Designing a Minibinder for Archaeal Spt5

A histidine sits on a loop just past an exposed strand of our target, the archaeal transcription elongation factor Spt5, offering hydrogen bonds from both backbone and ring.

The target: MVDETGTQEQAEQAEEKSKPEENKGSMIFSLRTTANREDQVVDFLAASAKKKKLEIYSVIRPHGMRSYIFIEAANRIEAETAAFEVPYARGVLPEPVPYEEIEHMVETVKKEINIQKGDIAEIISGPFKREKCKITKVDKEKEEVVVELLEAAVPIPITLKIDSLKVIRREEGE

The starting binder: ESEEEILNMTKEEFEELAKKNGFTAVFLEDFDDDEKSGYFLLKNGNTSILLRKKKSRILFLLR

Predicted structure:
């Protein structure tokens, strides 16, 4: 009587008949890692994806987040396979991450870099807190700027971290 | 830039696009000799991104 349930291949037929979409889009998953090993896991995932020829499209490592990185892959199985036996990888989480969260990470970085020469800013930390200044140089690689205080009698260049400033420029005279 | 323009960029052109968006970009030696494929490592102060230029949807955030 139990032999009547030997029709296990029915699910495979339905799967094959679904439309084959070359534009499946990508999915993004979180991968747990051992704390402080995130960069190593990124490198290992790249090697794993290359060796196993997996559909891993990107790996995103936010510097302010411990123990987690993100994997862009065709599906969860590809992400799990890439992470299998990777040192310090501790499991791909079940829920996909909305693409919008990744956009916010990238866009936030763009906004930090949008400080430009000629901008008027207010210093928000350090010994010159609350002083207004003009940006005279930007060094994006060091994340530093050189400024001159607007109210100083002598224009003294001061080097500050970008995150010590808040841009307040509205108009510079047209 | 259109998606097709980005996909056909040379390694140097893509590095310049990344720079305009606040990233340094380094091409990593990869699967084959096609300069237009493989992984790029993009870095800024807050995020590192390893992506395949011809496959990743994230790259279109660079325009």
């Amino acid at each position: 009587m139990v032999d009547e349930t030997g029709t296990q291949e029915q699910a495979e037929q339905a799967e094959e008949k679904s439309k084959p979409e070359e534009n499946k889009g990508s999915m993004i998953f979180s991968l747990r890692t051992t704390a402080n090993r995130e960069d190593q896991v990124v490198d290992f995932l790249a090697a794993s994806a290359k060796k196993k020829k997996l559909e891993i499209y990107s790996v995103i490592r936010p510097h302010g987040m411990r123990s987690y990185i993100f994997i862009e892959a065709a599906n969860r199985i590809e992400a799990e396979t890439a992470a299998f036996e990777v040192p310090y990888a501790r499991g791909v989480l079940p829920e996909p991450v909305p693409y919008e969260e990744i956009e916010h990470m990238v866009e936030t970085v763009k906004k930090e870099i949008n400080i430009q020469k000629g901008d008027i800013a207010e210093i928000i930390s350090g010994p010159f807190k609350r002083e207004k200044c003009k940006i005279t140089k930007v060094d994006k690689e060091k994340e530093e700027v050189v400024v001159e205080l607007l109210e100083a009698a002598v224009p003294i260049p001061i080097t500050l971290k970008i995150d010590s400033l808040k841009v307040i420029r509205r108009e510079e005279g047209e | 830039e259109s998606e097709e323009e980005i996909l056909n960029m040379t390694k140097e052109e893509f590095e310049e696009l990344a720079k305009k968006n606040g990233f340094t970009a380094v091409f990593l030696e990869d699967f084959d000799d096609d300069e237009k494929s493989g992984y790029f490592l993009l870095k800024n102060g807050n995020t590192s991104i390893l992506l395949r230029k011809k496959k990743s949807r994230i790259l279109f955030l660079l325009r």

That histidine is the target's His63. The binder's third strand pairs with the target strand running from Tyr57 to Arg61, while its last helix rests against the target helix bearing Tyr99. Every structure and binding effect here comes from computation, not measurement. Each mutant is built on and compared with the reference, the best design so far. Edited residues are always the binder's.

1. How would leucine in place of Glu29, lysine in place of Asp30 and glutamate in place of Leu51 change the interaction? The first two positions graze target Lys50, and Leu51 rests on target Ser58. Predicted binding weakens greatly, and no reliable complex emerges. A charge on the pairing strand may be costly, but the edits cannot be separated.

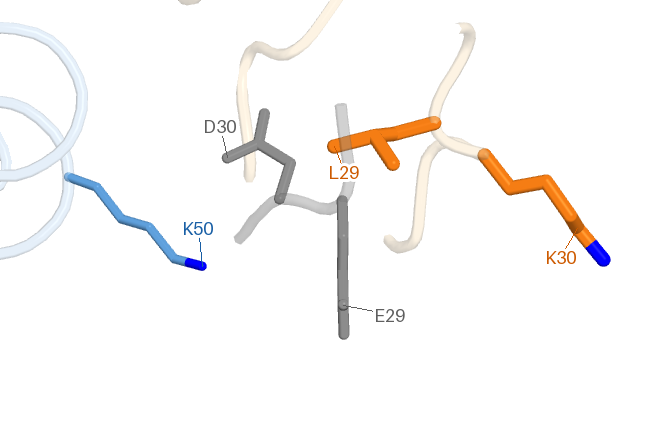
Leucine at 29 and lysine at 30, overlaid on the reference near target Lys50, with old side chains gray, new ones orange and target residues blue. Only one of the repeated predictions is pictured each time, with dashes for its possible hydrogen bonds; the text follows the consensus of the predictions, so the two can differ.

2. Could leucine in place of Ser48 and histidine in place of Leu61 tighten the hold? Ser48 hydrogen-bonds to target Arg61 and His63, while Leu61 lies against target Tyr99, Glu103 and Val106. No, the predicted hold is far looser, with no dependable placement. Losing either a bonding hydroxyl or a greasy helix contact could explain it.

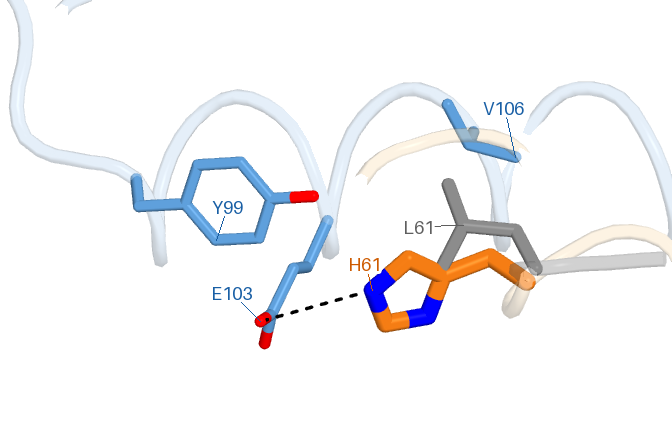
Histidine at 61 with target Tyr99, Glu103 and Val106.

3. Do leucine in place of Asn46 and isoleucine in place of Thr47 make a better or a worse binder? Loop residue Asn46 touches target Val109 and bonds to His63 and Glu112, while Thr47 only skims the surface. A far better one, by prediction, and this becomes the reference. Leu46 keeps the His63 backbone bond and meets target Val109, Glu112, Ile113 and Ile162; Ile47 covers target Ile60, Pro62, Met105 and Val109. Together they probably bury a largely nonpolar patch.

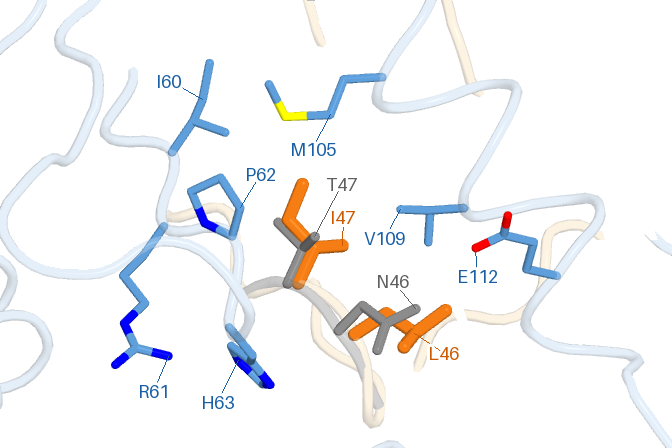
Leucine at 46 and isoleucine at 47 among target Ile60, Pro62, Met105, Val109 and Glu112.

4. What would phenylalanine in place of Glu29, proline in place of Gly45 and threonine in place of Ser48 do? Glu29 forms a salt bridge with target Lys50, and the other two bond to target His63. They sharply weaken modelled binding, leaving no trustworthy pose to show which edit is responsible.

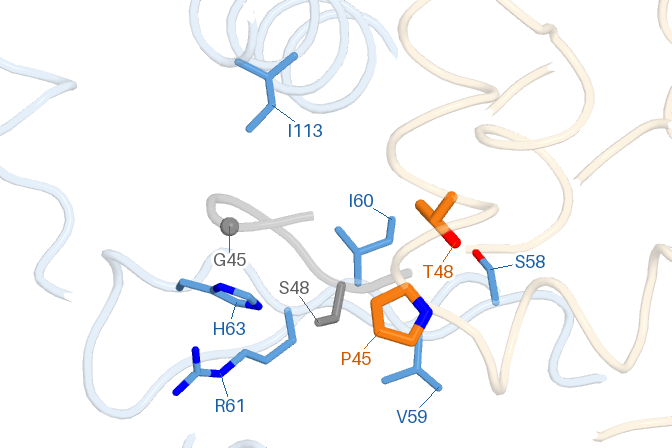
Proline at 45 and threonine at 48, overlaid on the reference near target Arg61, His63 and Ile113.

5. Could leucine in place of Tyr39, again with proline in place of Gly45 and threonine in place of Ser48, give a tighter hold? Tyr39, on the second strand, touches target Lys50 and bonds to the backbone of target Ile56. Yes, the predicted hold tightens, and all three edits carry forward. Leu39 makes no lasting contact, both other positions keep their His63 bonds, and Pro45 reaches target Ile113. Proline may also stiffen the loop. Evidently the two repeated edits need not be harmful.

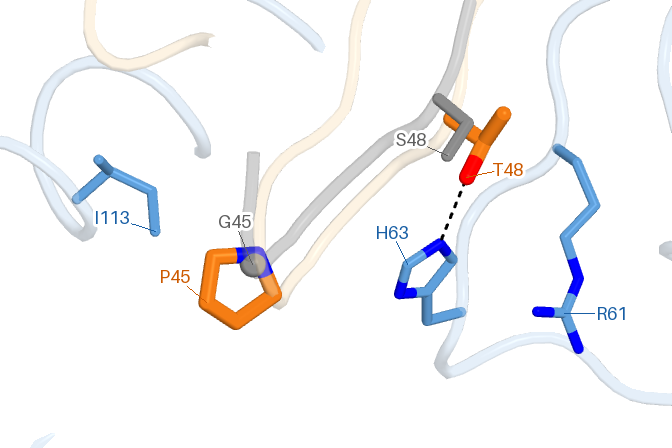
Threonine at 48 and proline at 45 with target Arg61, His63 and Ile113.

6. Is the binder better or worse with arginine in place of Lys11, phenylalanine in place of Glu29 and aspartate in place of Glu35? Only Glu29 has a steady partner, target Lys50. Much worse, the prediction says, with no settled placement. The lost salt bridge is one suspect, though the other edits could affect the binder's fold.

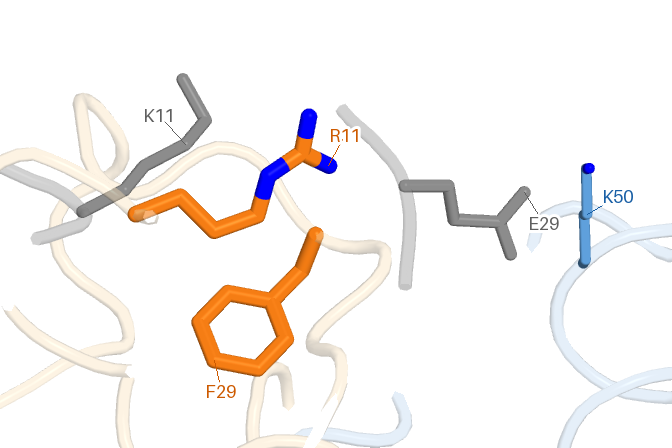
Phenylalanine at 29 and arginine at 11, overlaid on the reference, with target Lys50.

7. How would phenylalanine in place of Glu29 and lysine in place of Phe60 alter the interaction? Glu29 pairs with target Lys50, while Phe60, in the last helix, has no regular target partner. They greatly weaken it in the model. The binder docks differently, with Phe29 on target Tyr57. Perhaps Phe60 supports the binder's own core.

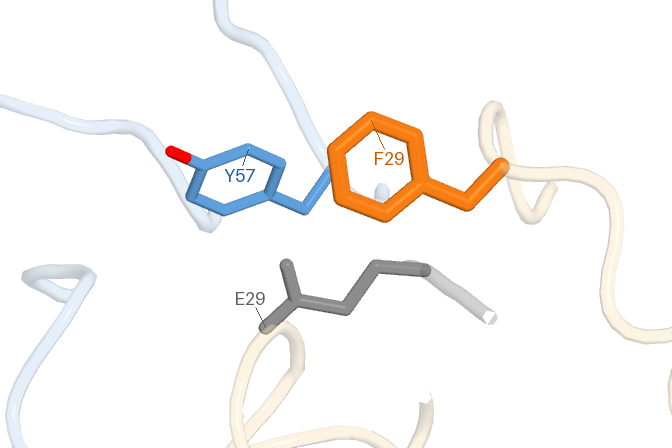
Phenylalanine at 29 with target Tyr57, the reference overlaid on the mutant's pose.

8. Might lysine in place of Leu46, threonine in place of Ile47 and glutamate in place of Thr48 firm the grip? The first two cover the patch around target Val109, and Thr48 bonds to target Arg61 and His63. No, the expected grip is looser. Lys46 gains a salt bridge to target Glu143, but packing at 46 and 47 fades, and Glu48 loses the His63 bonds while approaching the target's negative Asp39. One new charge pair seems poor compensation.

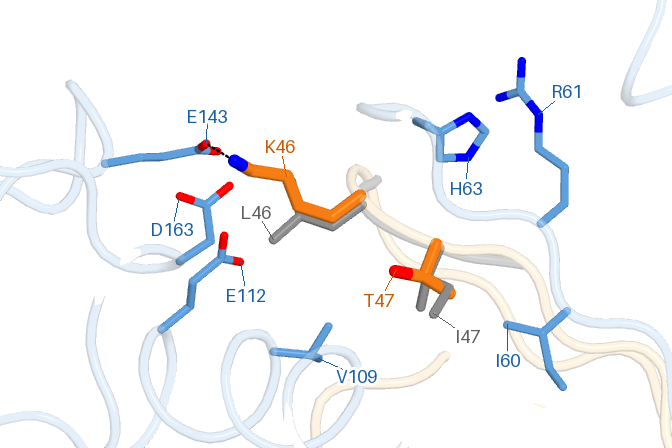
Lysine at 46 and threonine at 47 with target Ile60, His63, Val109 and Glu143.

9. Would you judge the binder better or worse with phenylalanine in place of Glu29 and lysine in place of Leu41? Glu29 contacts target Lys50; Leu41, on the second strand, has no steady target contact. It is predicted to be far worse. The pose shifts, again putting Phe29 on target Tyr57, possibly because lysine disturbs the binder's internal packing.

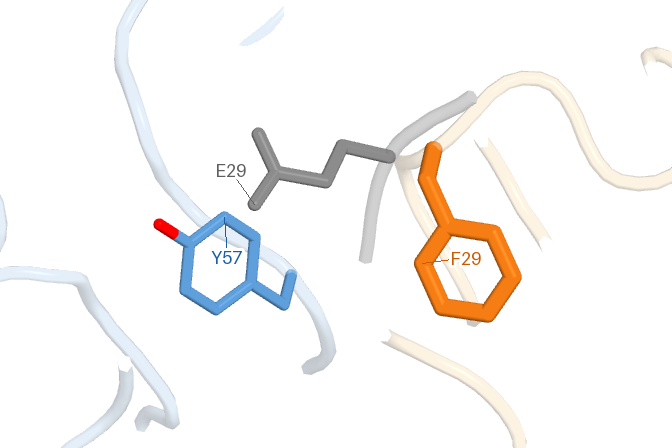
Phenylalanine at 29 beside target Tyr57, the reference overlaid on the mutant's pose.

10. How would valine in place of Asn44, tyrosine in place of Leu50 and phenylalanine in place of Leu61 affect binding? On the target, Asn44 touches Ile113, Leu50 touches Val42 and Ala46, and Leu61 touches Glu103 and Val106. Computed binding falls steeply. Tyr50 trades Ala46 for a bond to target Asp43, Phe61 adds target Tyr99 and Ile102, and binder Arg57 loses its bond to Tyr99. The larger rings may crowd a close fit.

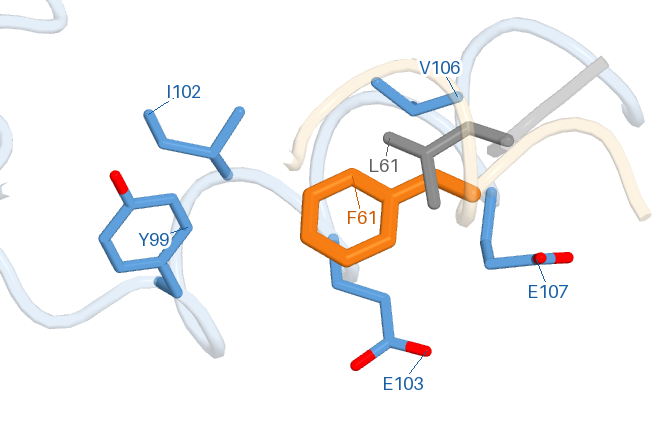
Phenylalanine at 61 among target Tyr99, Ile102, Glu103 and Val106.

11. Could glutamine in place of Leu46, asparagine in place of Ile49 and leucine in place of Arg52 tighten the hold? Leu46 covers the target's Val109 patch, Ile49 meets target Ile60, and Arg52 bonds to the target backbone at Leu54, Ile56 and Tyr57. No, the modelled hold is much looser, with no convincing complex. Nonpolar packing and hydrogen bonds probably suffer together.

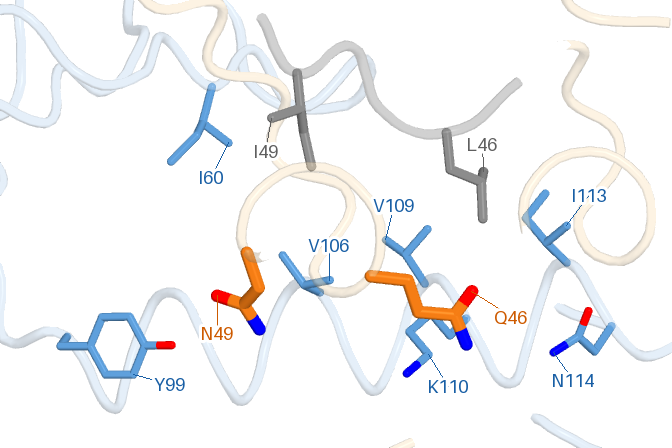
Glutamine at 46 and asparagine at 49, overlaid on the reference near target Ile60, Val109 and Ile113.

12. Do tyrosine in place of Phe23, phenylalanine in place of Glu29 and valine in place of Leu59 make the binder better or worse? Phe23 brushes target Lys110, Glu29 pairs with target Lys50, and Leu59 has no steady partner. Better, by prediction, and this is the new reference. Phe29 lies against Lys50, Tyr23 grazes target Val106, and binder Leu50 gains packing on target Val59. These contacts do not clearly explain the gain, but the salt bridge appears dispensable, and phenylalanine's earlier failures probably depend on its company.

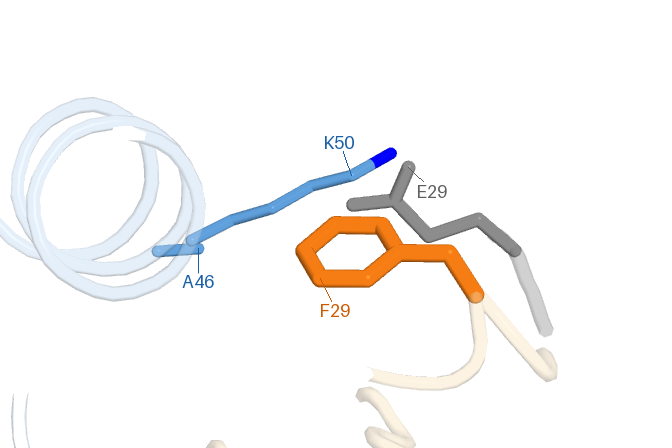
Phenylalanine at 29 with target Ala46 and Lys50.

13. What would phenylalanine in place of Leu41, tyrosine in place of Ile47 and leucine in place of Ile49 do? Leu41 lacks a steady partner, both isoleucines touch target Ile60, and Ile47 also meets target Val109. They greatly weaken predicted binding. Yet Phe41 reaches target Val42, Tyr47 adds target Pro62 and Met105, and Leu49 keeps Ile60, so the contacts leave the loss unexplained.

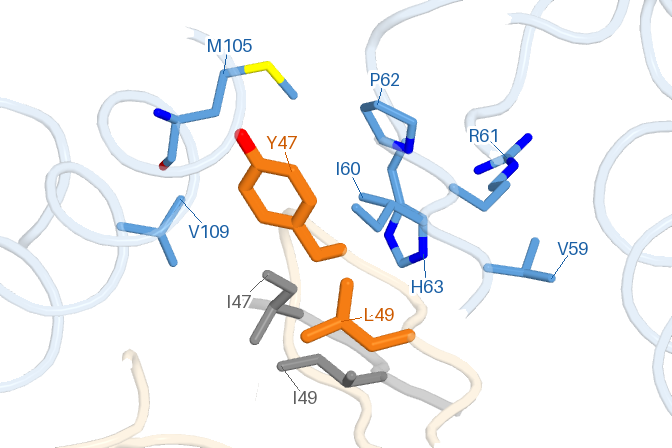
Tyrosine at 47 and leucine at 49 with target Ile60, Pro62, Met105 and Val109.

14. Can glutamine in place of Leu41 and asparagine in place of Leu46 improve the grip? Only Leu46 packs against the target, at Val109, Glu112 and Ile113. No, the computed grip loosens. Asn46 keeps Val109 and the backbone bond to target His63 but loses Glu112 and Ile113, while binder Leu50 packs less extensively. This fits a nonpolar preference at 46, though Gln41 may contribute.

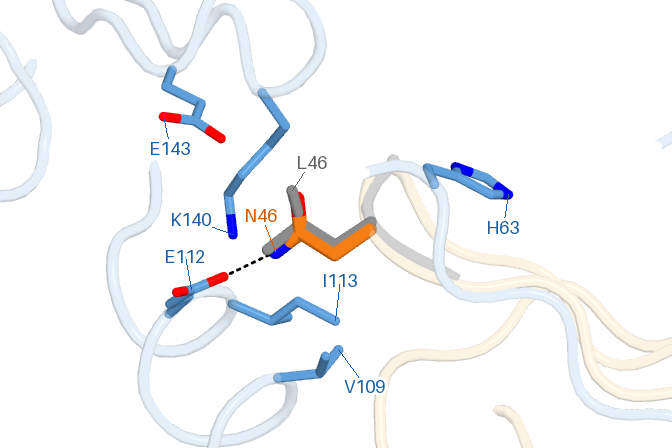
Asparagine at 46 with target His63, Val109, Glu112 and Ile113.

15. Is the binder better or worse with leucine in place of Phe29 and lysine in place of Arg57? Phe29 rests on target Lys50, while Arg57 lies against target Tyr99 and bonds through its backbone to target Glu72 and Tyr99. Far worse in the prediction, with no reliable pose to explain why such modest edits cost so much.

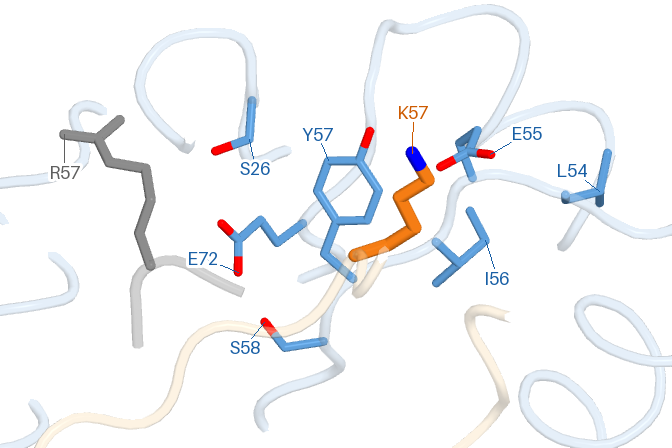
Lysine at 57, overlaid on the reference near target Tyr57, Ser58 and Glu72.

16. How would glutamine in place of Leu39, isoleucine in place of Pro45 and arginine in place of Lys55 change the interaction? On the target, Leu39 skims Ala46, Pro45 bonds to His63, and Lys55 pairs with Glu55 and touches Tyr57. The predicted interaction is much weaker. The binder repositions, with Ile45 on target Ile102 and Glu103 and the other two disengaged. Losing proline may free the loop.

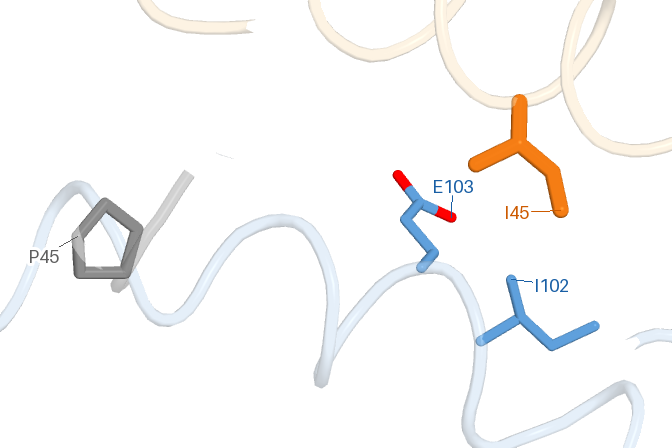
Isoleucine at 45 with target Ile102 and Glu103, the reference overlaid on the mutant's pose.

17. Could arginine in place of Leu46, valine in place of Ile47 and arginine in place of Leu50 give a tighter hold? The first two cover target Val109, and Leu50 sits on target Val42, Ala46 and Val59. No, the expected hold is far looser, and the binder finds no definite position. Two charges facing nonpolar surfaces are a likely cause.

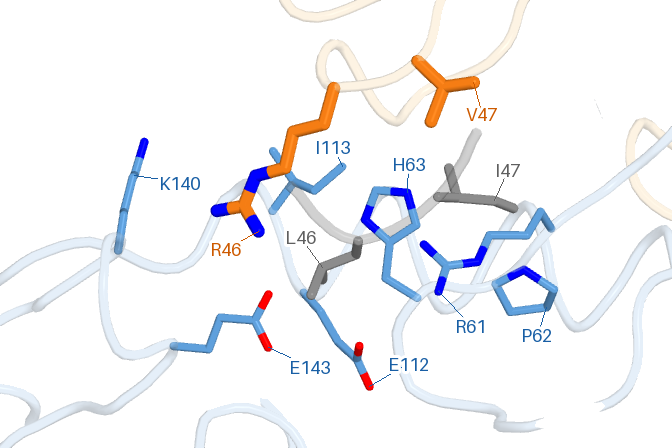
Valine at 47 and arginine at 46, overlaid on the reference near target Pro62, His63, Glu112 and Ile113.

18. Do phenylalanine in place of Leu39, isoleucine in place of Arg52 and tyrosine in place of Phe60 make a better or a worse binder? Only Arg52 is firmly engaged, bonding to the target backbone at Leu54 and Tyr57. A much worse one, as modelled. Ile52 keeps the strand pairing and packs against target Ile56 and Tyr57, while neither new ring finds a steady partner. The lost Leu54 bond may matter.

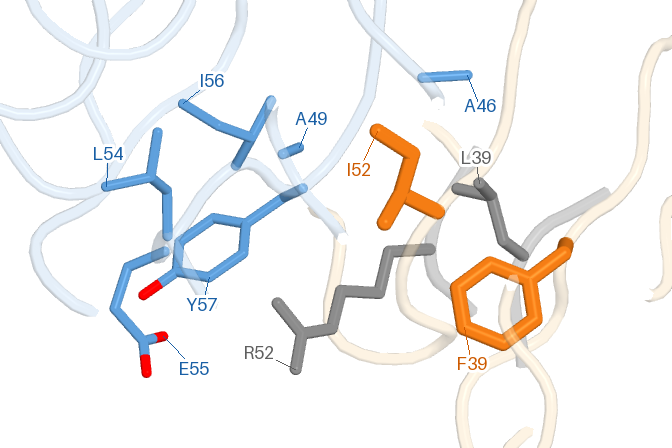
Isoleucine at 52 and phenylalanine at 39 with target Ala46, Leu54, Ile56 and Tyr57.

The best design is mutant 12, predicted to bind far better than the start. It carries Tyr23, Phe29, Leu39, Pro45, Leu46, Ile47, Thr48 and Val59.

Its sequence: ESEEEILNMTKEEFEELAKKNGYTAVFLFDFDDDEKSGLFLLKNPLITILLRKKKSRIVFLLR

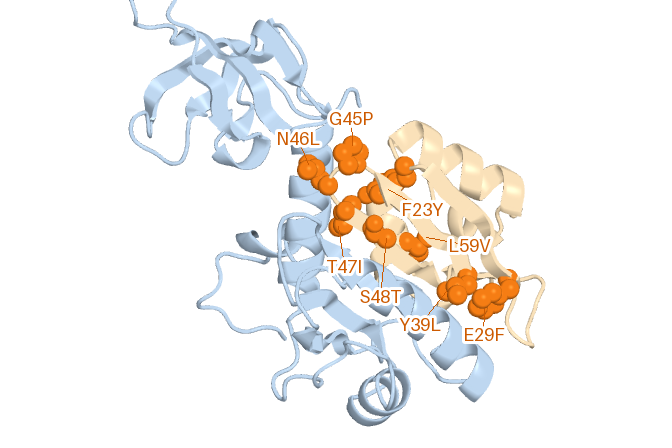
The final complex, target pale blue and binder pale orange, with side chains that differ from the start as orange spheres.

So what does this target want? The predictions favor a binder strand whose backbone pairs at 48, 50 and 52 with target Arg61, Val59 and Tyr57. They favor leucine at 46 and isoleucine at 47 over the target's nonpolar patch around Ile60, Val109 and Ile113, the pair behind the largest gain. Beside target His63, they accept a small hydroxyl side chain at 48 and proline at 45.

The favored binder also keeps aliphatic side chains at 49, 50, 51, 58 and 61, arginine at 52 and 57, lysine at 55 opposite target Glu55, and aromatic rings at 29 and 31 against target Lys50. The predictions discourage polar or charged residues on the nonpolar patches, bulky rings at 47, 50 and 61, and lysine at 41 or 60, even though those two make no steady target contact. Because every mutant combines edits, each single-position preference remains an inference.